# Designing a minibinder for a Halomonas exonuclease domain-containing protein

The target is an exonuclease domain-containing protein from an unclassified Halomonas.

Target sequence: MKGIRPRQRITQTDWAGYLARRADHAQDDMLARFFQARLPAPDTPIADVPMVALDMETTGLDERRHAIVSIGLVHFTLARIPLATRRYWVVKPPRPLEESSVAYHHITHSEVDHAPDLDLILETLLDELAGRLVVVHFRNIERPFLDAAVKARRGEGVLFPMIDTMSLE

Starting binder: MVEEVEKMLEEFAEELETMSDEELKKELEKLSKLVSEVRNGKGPSPTDVVFVDLLAIAFVAAVDLIKEEREKR

Here is the predicted structure of the unmutated complex.
């Protein structure tokens, strides 16, 4: 088995240009702040690159039809994982869950139905991601779902650099 | 079990750059087993499961990036 490799590297300077252009044109103050955050310089030692691990539970795999039900994150660098930075939210999807739907990873339908809308926590979530390399485990679901959810609530979406660990060899 | 994953990551983060590729592989296998035990066990809260998954993501990414850095040398 080959070693484990990230699919996306921090040194791609086109992300800095993209974020700068979005910062110039964003209509929403939260999004403007997110896009204004400076990514690490391309020559930043990899051990010093700030990262955030991000994990979501969704009602399915299609961001056009399905919705986010929970979000977790923790900040880290290659040197440390400060556990006090852990965040977790359960959020209410825009459409009611079907009664026959299976509970989502130890979250009851009642907990989901009584949770706040994503928009209530969205500013905090984006502040926790800003300026960091976002790292996900599986299928790169987090970015398409977040993009769709932000667009639905704020009228414009969000993209950002991401590493996907699912491509382990 | 959550405490074991946290301890593993705390100790591991201080040592990752010194481990050989084979040692890194062994630790990834150990982590995978621990994560599976947490997810399949009774008692973990939803937040415990999520945090174990997040810690595993951070660990795998750290290993990947260290290995990639070594290949540049």
């Amino acid at each position: 088995m080959k070693g484990i490799r990230p699919r996306q590297r921090i040194t791609q300077t086109d992300w800095a240009g993209y974020l700068a252009r979005r910062a110039d044109h964003a209509q929403d103050d939260m999004l403007a702040r997110f896009f204004q955050a400076r990514l690490p310089a391309p020559d930043t030692p990899i051990a010093d690159v700030p990262m955030v691990a991000l994990d979501m539970e969704t009602t399915g795999l299609d961001e056009r039809r399905h919705a986010i039900v929970s979000i977790g994150l923790v900040h880290f660098t290659l040197a440390r994982i400060p556990l006090a930075t852990r965040r977790y939210w359960v959020v209410k999807p825009p459409r009611p869950l079907e009664e026959s739907s299976v509970a989502y990873h130890h979250i009851t339908h009642s907990e989901v139905d009584h949770a706040p809308d994503l928009d209530l926590i969205l500013e905090t979530l984006l502040d926790e991601l800003a300026g960091r390399l976002v790292v996900v485990h599986f299928r790169n679901i987090e970015r398409p779902f977040l993009d769709a959810a932000v667009k639905a609530r704020r009228g414009e979406g969000v993209l950002f650099p991401m590493i996907d660990t699912m491509s382990l060899e | 079990m959550v405490e074991e994953v946290e301890k593993m990551l705390e100790e591991f983060a201080e040592e990752l750059e010194t481990m050989s590729d084979e040692e890194l592989k062994k630790e990834l296998e150990k982590l995978s087993k621990l994560v599976s035990e947490v997810r399949n066990g009774k008692g973990p809260s939803p937040t415990d499961v999520v945090f174990v998954d997040l810690l595993a993501i951070a660990f795998v990414a750290a290993v990947d990036l260290i290995k990639e850095e070594r290949e540049k040398r």

Every structure and outcome here is computed, and none comes from a binding measurement.

1. Q: What does L54M, in the binder's third helix, do? A: Predicted binding is reduced. The leucine rests against the target's strand residues A53, L54, D55, G72 and L73, and methionine keeps only G72 and L73. A flexible, unbranched chain probably fills this site less snugly. The starting design remains the incumbent.

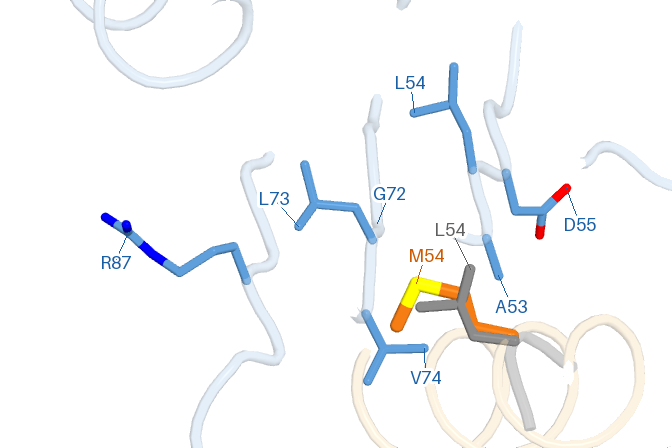
L54M near target A53, D55, G72 and L73, with the old side chain gray, the new one orange and target residues blue. The close-ups each come from a single predicted structure, whose polar contacts are dashed; a bond that most other predictions lack is treated as absent in the text.

2. Q: What about A13N+R39K+L54I, in the binder's first loop, second helix and third helix respectively? A: The modelled interface improves, and this variant becomes the incumbent. Isoleucine gives up target A53 and L54, keeps D55, G72 and L73, and adds V74, so a branched hydrophobic chain seems to suit these strands. Binder N13 settles against target R80, which alanine only grazed, while K39, like the arginine, hardly reaches target H106. No single swap can claim the gain.

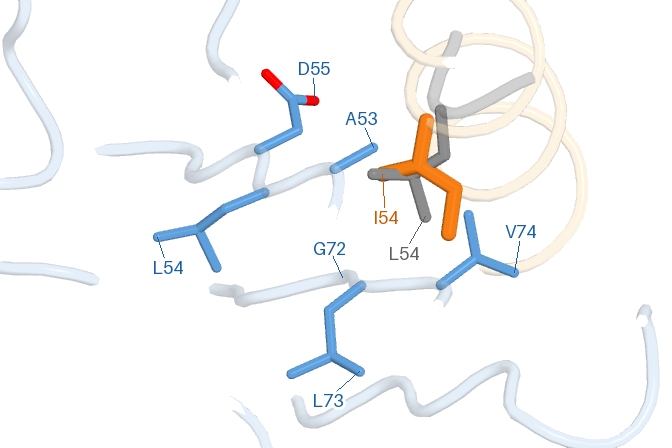
L54I with target A53, L54, D55, G72, L73 and V74.

3. Q: How does E6D+P46Q+L65N fare, with one swap in the first helix and two in the third? A: The modelled interaction gets much stronger, and all three swaps carry forward. Glutamine keeps proline's contacts with target H106 and I107, adds Y88, and hydrogen-bonds to S70, which proline's ring cannot do. Binder D6 loses the glutamate's salt bridge to target R86 and its contact with L83, and N65 lets go of target M51. The pose shifts: binder F12 meets target L83, and binder E14 forms a backbone hydrogen bond with target I81. This variant alone cannot divide the credit.

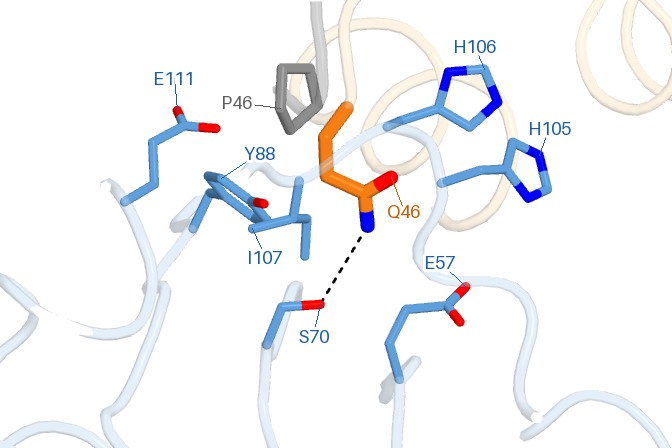
P46Q with target S70, Y88, H106 and I107.

4. Q: What follows from L9Y+F12L+K39R, spanning the first two helices and the loop between them? A: Predicted binding is greatly reduced. Binder F12 lay against target I81 and L83, but the smaller leucine finds no lasting contact. Tyrosine reaches target I81, arginine only skims the target, and the pose moves, breaking binder E14's backbone bond to I81. Disturbing this loop is a plausible cause, though no swap is isolated.

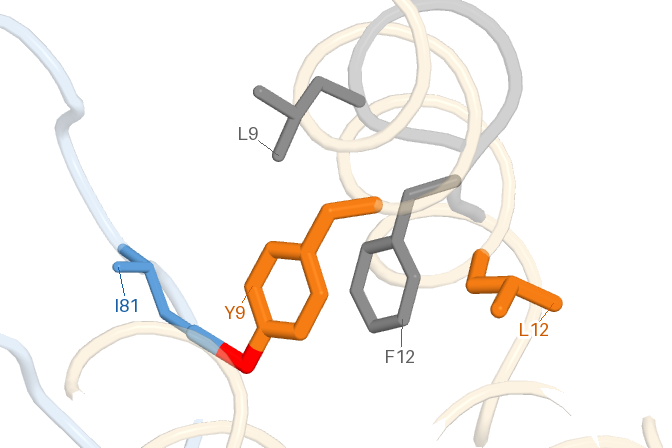
L9Y and F12L near target I81, with the old binder laid onto the new pose.

5. Q: What happens with F51D, in the third helix? A: The modelled interface deteriorates sharply. The phenylalanine ring lies against target R86 and Y88, and with aspartate the binder can no longer be placed reliably. An acid might seem a good partner for arginine, but this patch apparently needs a broad nonpolar surface.

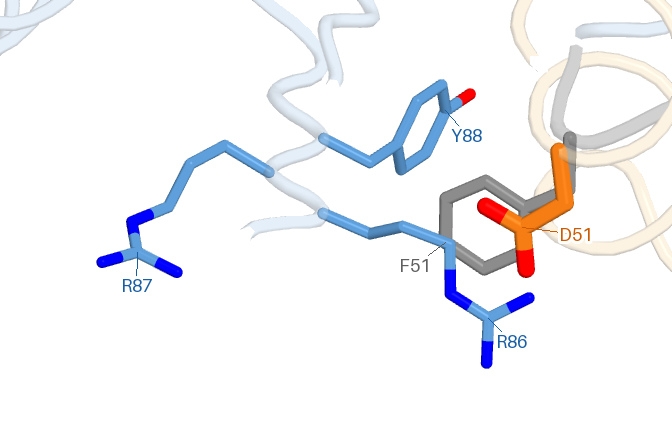
F51D with target R86, R87 and Y88.

6. Q: And E69Y, near the end of that helix? A: The modelled interaction gets much weaker. Tyrosine touches target I46 just as glutamate did, while binder L55 moves from target I81 to L83. These small changes do not explain so large a loss.

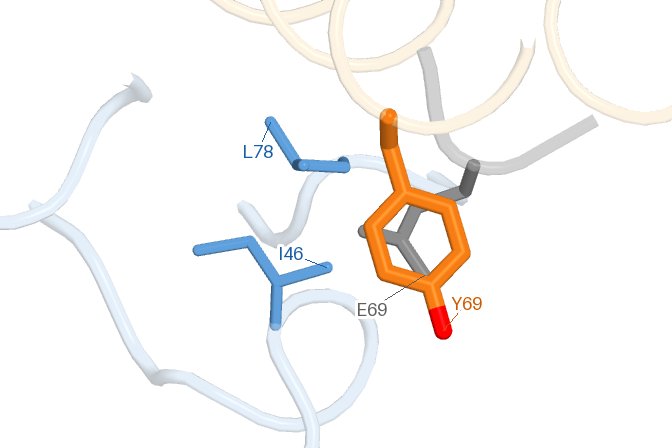
E69Y with target I46 and L78.

7. Q: What does V49F+V50P+I54Q do within the third helix? A: Predicted binding is reduced heavily, and no trustworthy pose emerges. In the incumbent, V49 touches target H106, V50 touches Y88, and I54 covers G72, L73 and V74. Phenylalanine may crowd its site, proline tends to disrupt helices, and glutamine puts a polar group on a hydrophobic patch. Any of these could be responsible.

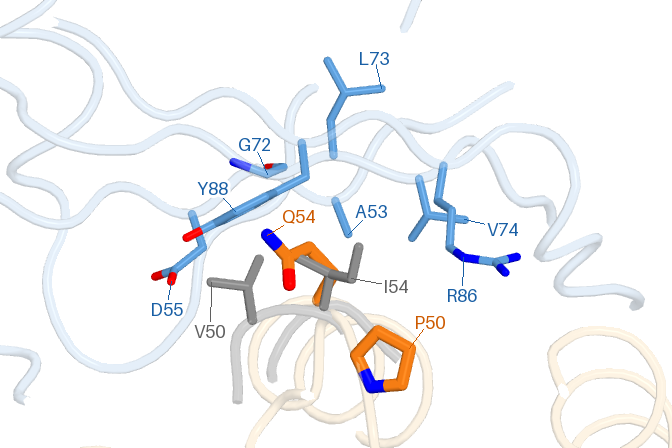
I54Q and V50P with target G72, L73, V74 and Y88.

8. Q: What if D6E restores the first helix's original glutamate? A: The modelled interface deteriorates greatly. Aspartate has no stable target contact, and glutamate merely brushes target L83. Yet binder F12 loses L83, and binder E14 loses its backbone bond to target I81. The shorter acid may help indirectly, by letting the following loop settle, which suggests that E6D contributed to the gain in variant 3.

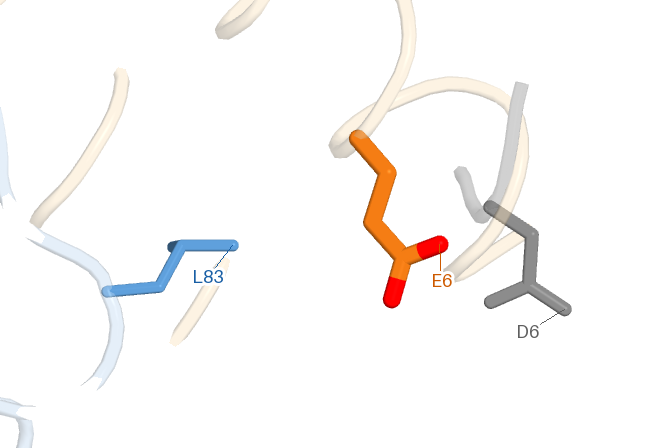
D6E near target L83, with the old binder laid onto the new pose.

9. Q: How does E15K+V60A+A61G turn out, in the first loop and third helix? A: The modelled interaction gets far weaker, leaving the binder's position uncertain. Binder E15 formed a salt bridge with target R80, V60 touched target T165 and L168, and A61 touched F76. Lysine reverses the charge, while the other swaps remove hydrophobic surface and glycine can loosen a helix. Their shares cannot be separated.

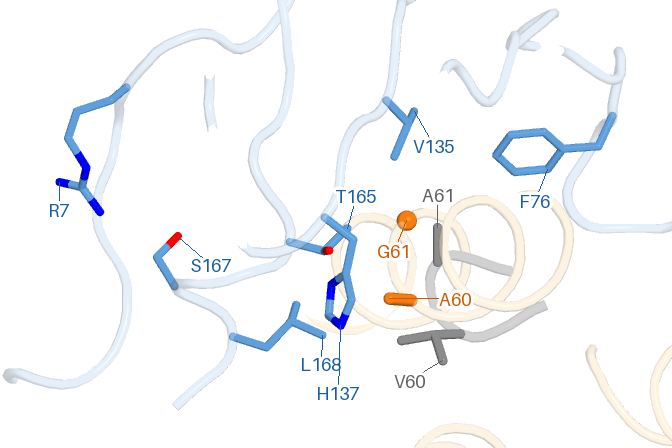
A61G and V60A with target F76, T165 and L168.

10. Q: What is the effect of D64M, late in the third helix? A: Predicted binding is reduced by a wide margin. Aspartate makes no persistent contact, whereas methionine reaches target L168. Binder V60 loses L168 at the same time, so the new contact may simply displace a more useful one.

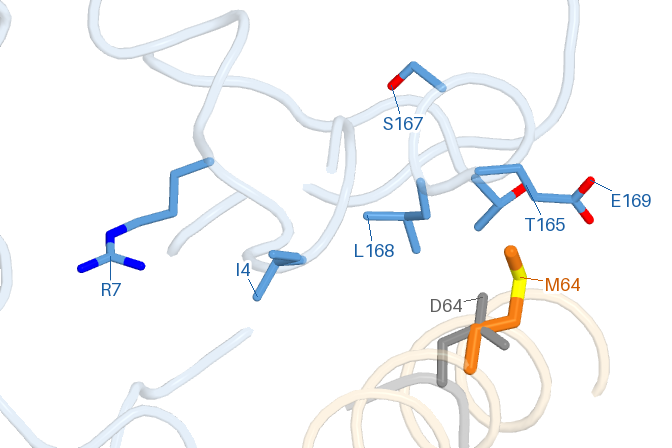
D64M with target T165, L168 and E169.

11. Q: What comes of T47K, early in the third helix? A: Predicted binding is improved, making this variant the incumbent. Threonine scarcely reaches target Y88, but lysine lies against it, probably because its long hydrocarbon stem suits the aromatic ring. The backbones of binder V38 and Q46 also gain hydrogen bonds to target H106.

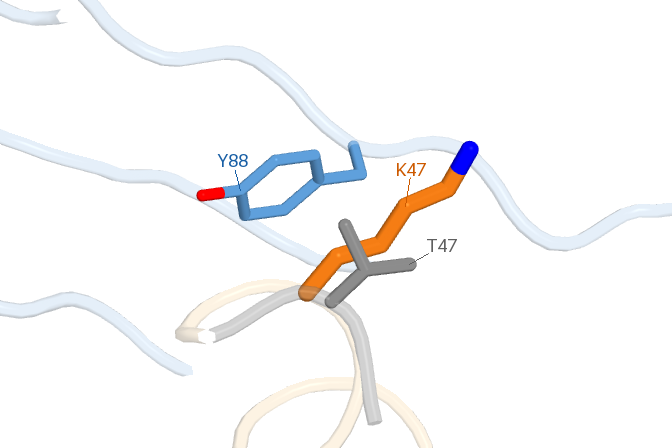
T47K with target Y88.

12. Q: What about E17F+P44M+D64M, in both loops and the third helix? A: The modelled interface deteriorates severely. Binder F17 keeps the contact with target A79, M44 keeps the backbone bond to H106, and M64 gains L168 and E169. However, binder F12 loses target I81 and L83, and E14 loses its backbone bond to I81. D64M, already costly alone, is a suspect, though the other swaps may contribute.

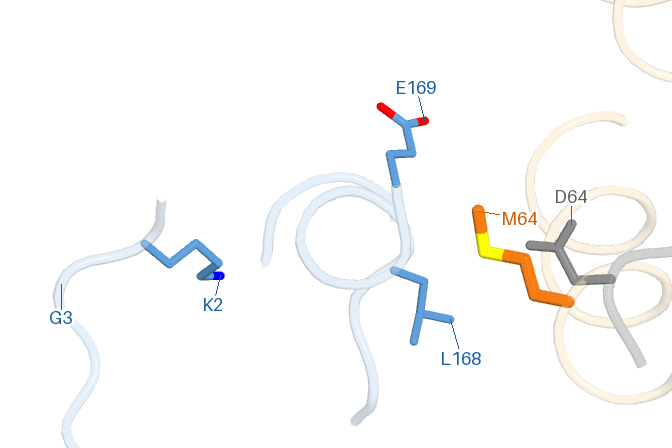
D64M with target G3, L168 and E169.

13. Q: What does G41N do in the binder's second loop? A: The modelled interaction gets much weaker. Glycine only grazes target H106, and asparagine makes no lasting contact. Binder V38 loses its backbone bond to H106, and F12 leaves target I81 and L83. Glycine may permit a loop shape that other residues adopt less easily.

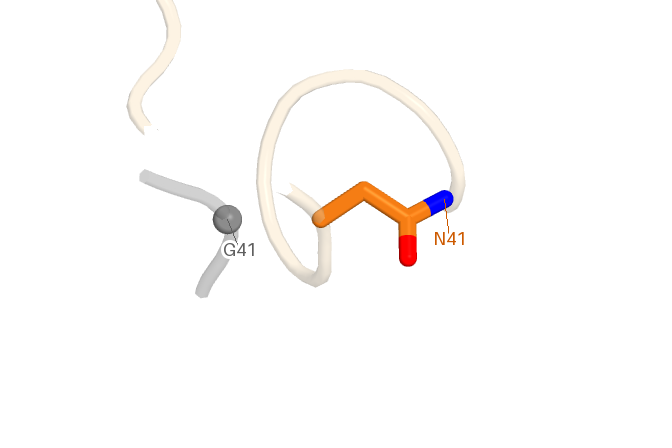
G41N, with no target residue close enough to be drawn.

14. Q: How does Q46M+N65I+E69I fare, at the two ends of the third helix? A: Predicted binding is reduced. Methionine retains glutamine's contacts with target Y88, H106 and I107 and adds E57, but the hydrogen bond to S70 disappears, as does binder V38's bond to H106. Binder I65 touches target L78 as asparagine did, and I69 gains target I46. The added hydrophobic contact seems not to repay the lost polar bonds, though the swaps are not tested separately.

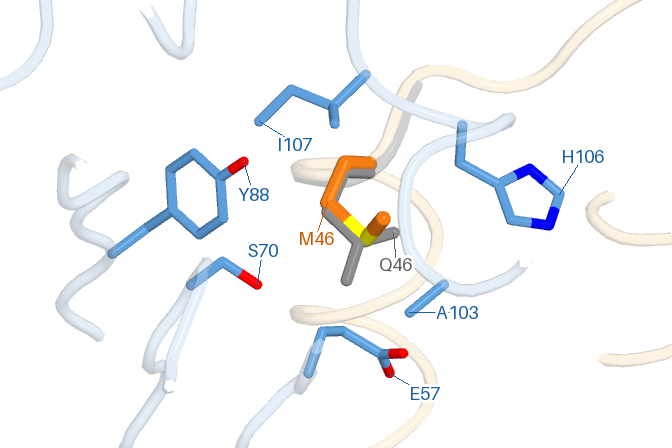
Q46M with target E57, S70, Y88, H106 and I107.

15. Q: What happens with G41T, in the second loop? A: The modelled interface deteriorates greatly. Threonine gives up glycine's faint contact with target H106, binder V38 again loses its bond to H106, and binder L16 leaves target A79. With asparagine and threonine both costly, glycine's backbone freedom is the likely requirement.

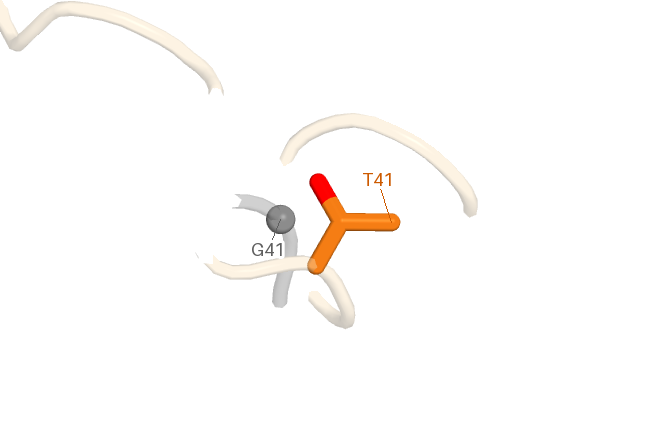
G41T, with no target residue near enough to be drawn.

The best design is variant 11, which carries E6D+A13N+R39K+P46Q+T47K+L54I+L65N. Its interface is modelled with confidence, and its predicted binding is greatly improved over the start.

Final binder: MVEEVDKMLEEFNEELETMSDEELKKELEKLSKLVSEVKNGKGPSQKDVVFVDILAIAFVAAVDNIKEEREKR

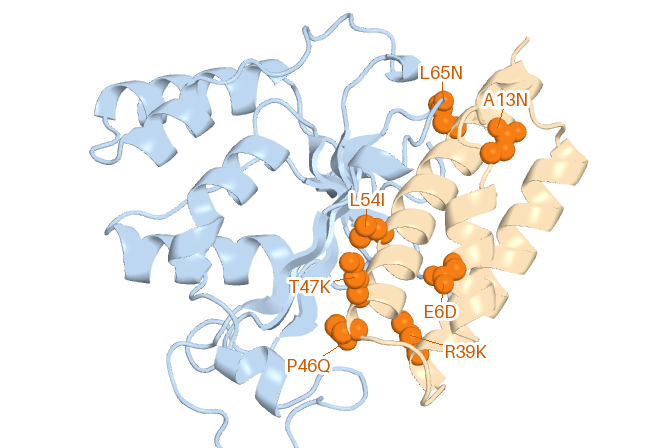
The whole final complex, with the target pale blue, the binder pale orange and side chains that differ from the start as orange spheres.

For this target, the predictions favor a helix that lays hydrophobic side chains across its strands: aromatic F51 against target R86 and Y88, branched I54 over target G72, L73 and V74, and I57, never varied, against target V135 and V136. At the start of that helix, they favor a hydrogen-bonding side chain such as Q46 for target S70 and a long one such as K47 for target Y88.

The favored designs also hold two target loops. Binder F12 covers target I81 and L83, E14 and E15 pair with target R80, and backbone bonds tie the binder to target A79, I81 and H106. The short acid D6 and flexible G41 appear to support this arrangement indirectly.

The predictions argue against aspartate at binder position 51, methionine at 54 or 64, tyrosine at 69, glutamate at 6 in the final pose, and replacing G41. An extra contact is not enough in these models, and variants that gain one while losing the loop backbone bonds fare worse.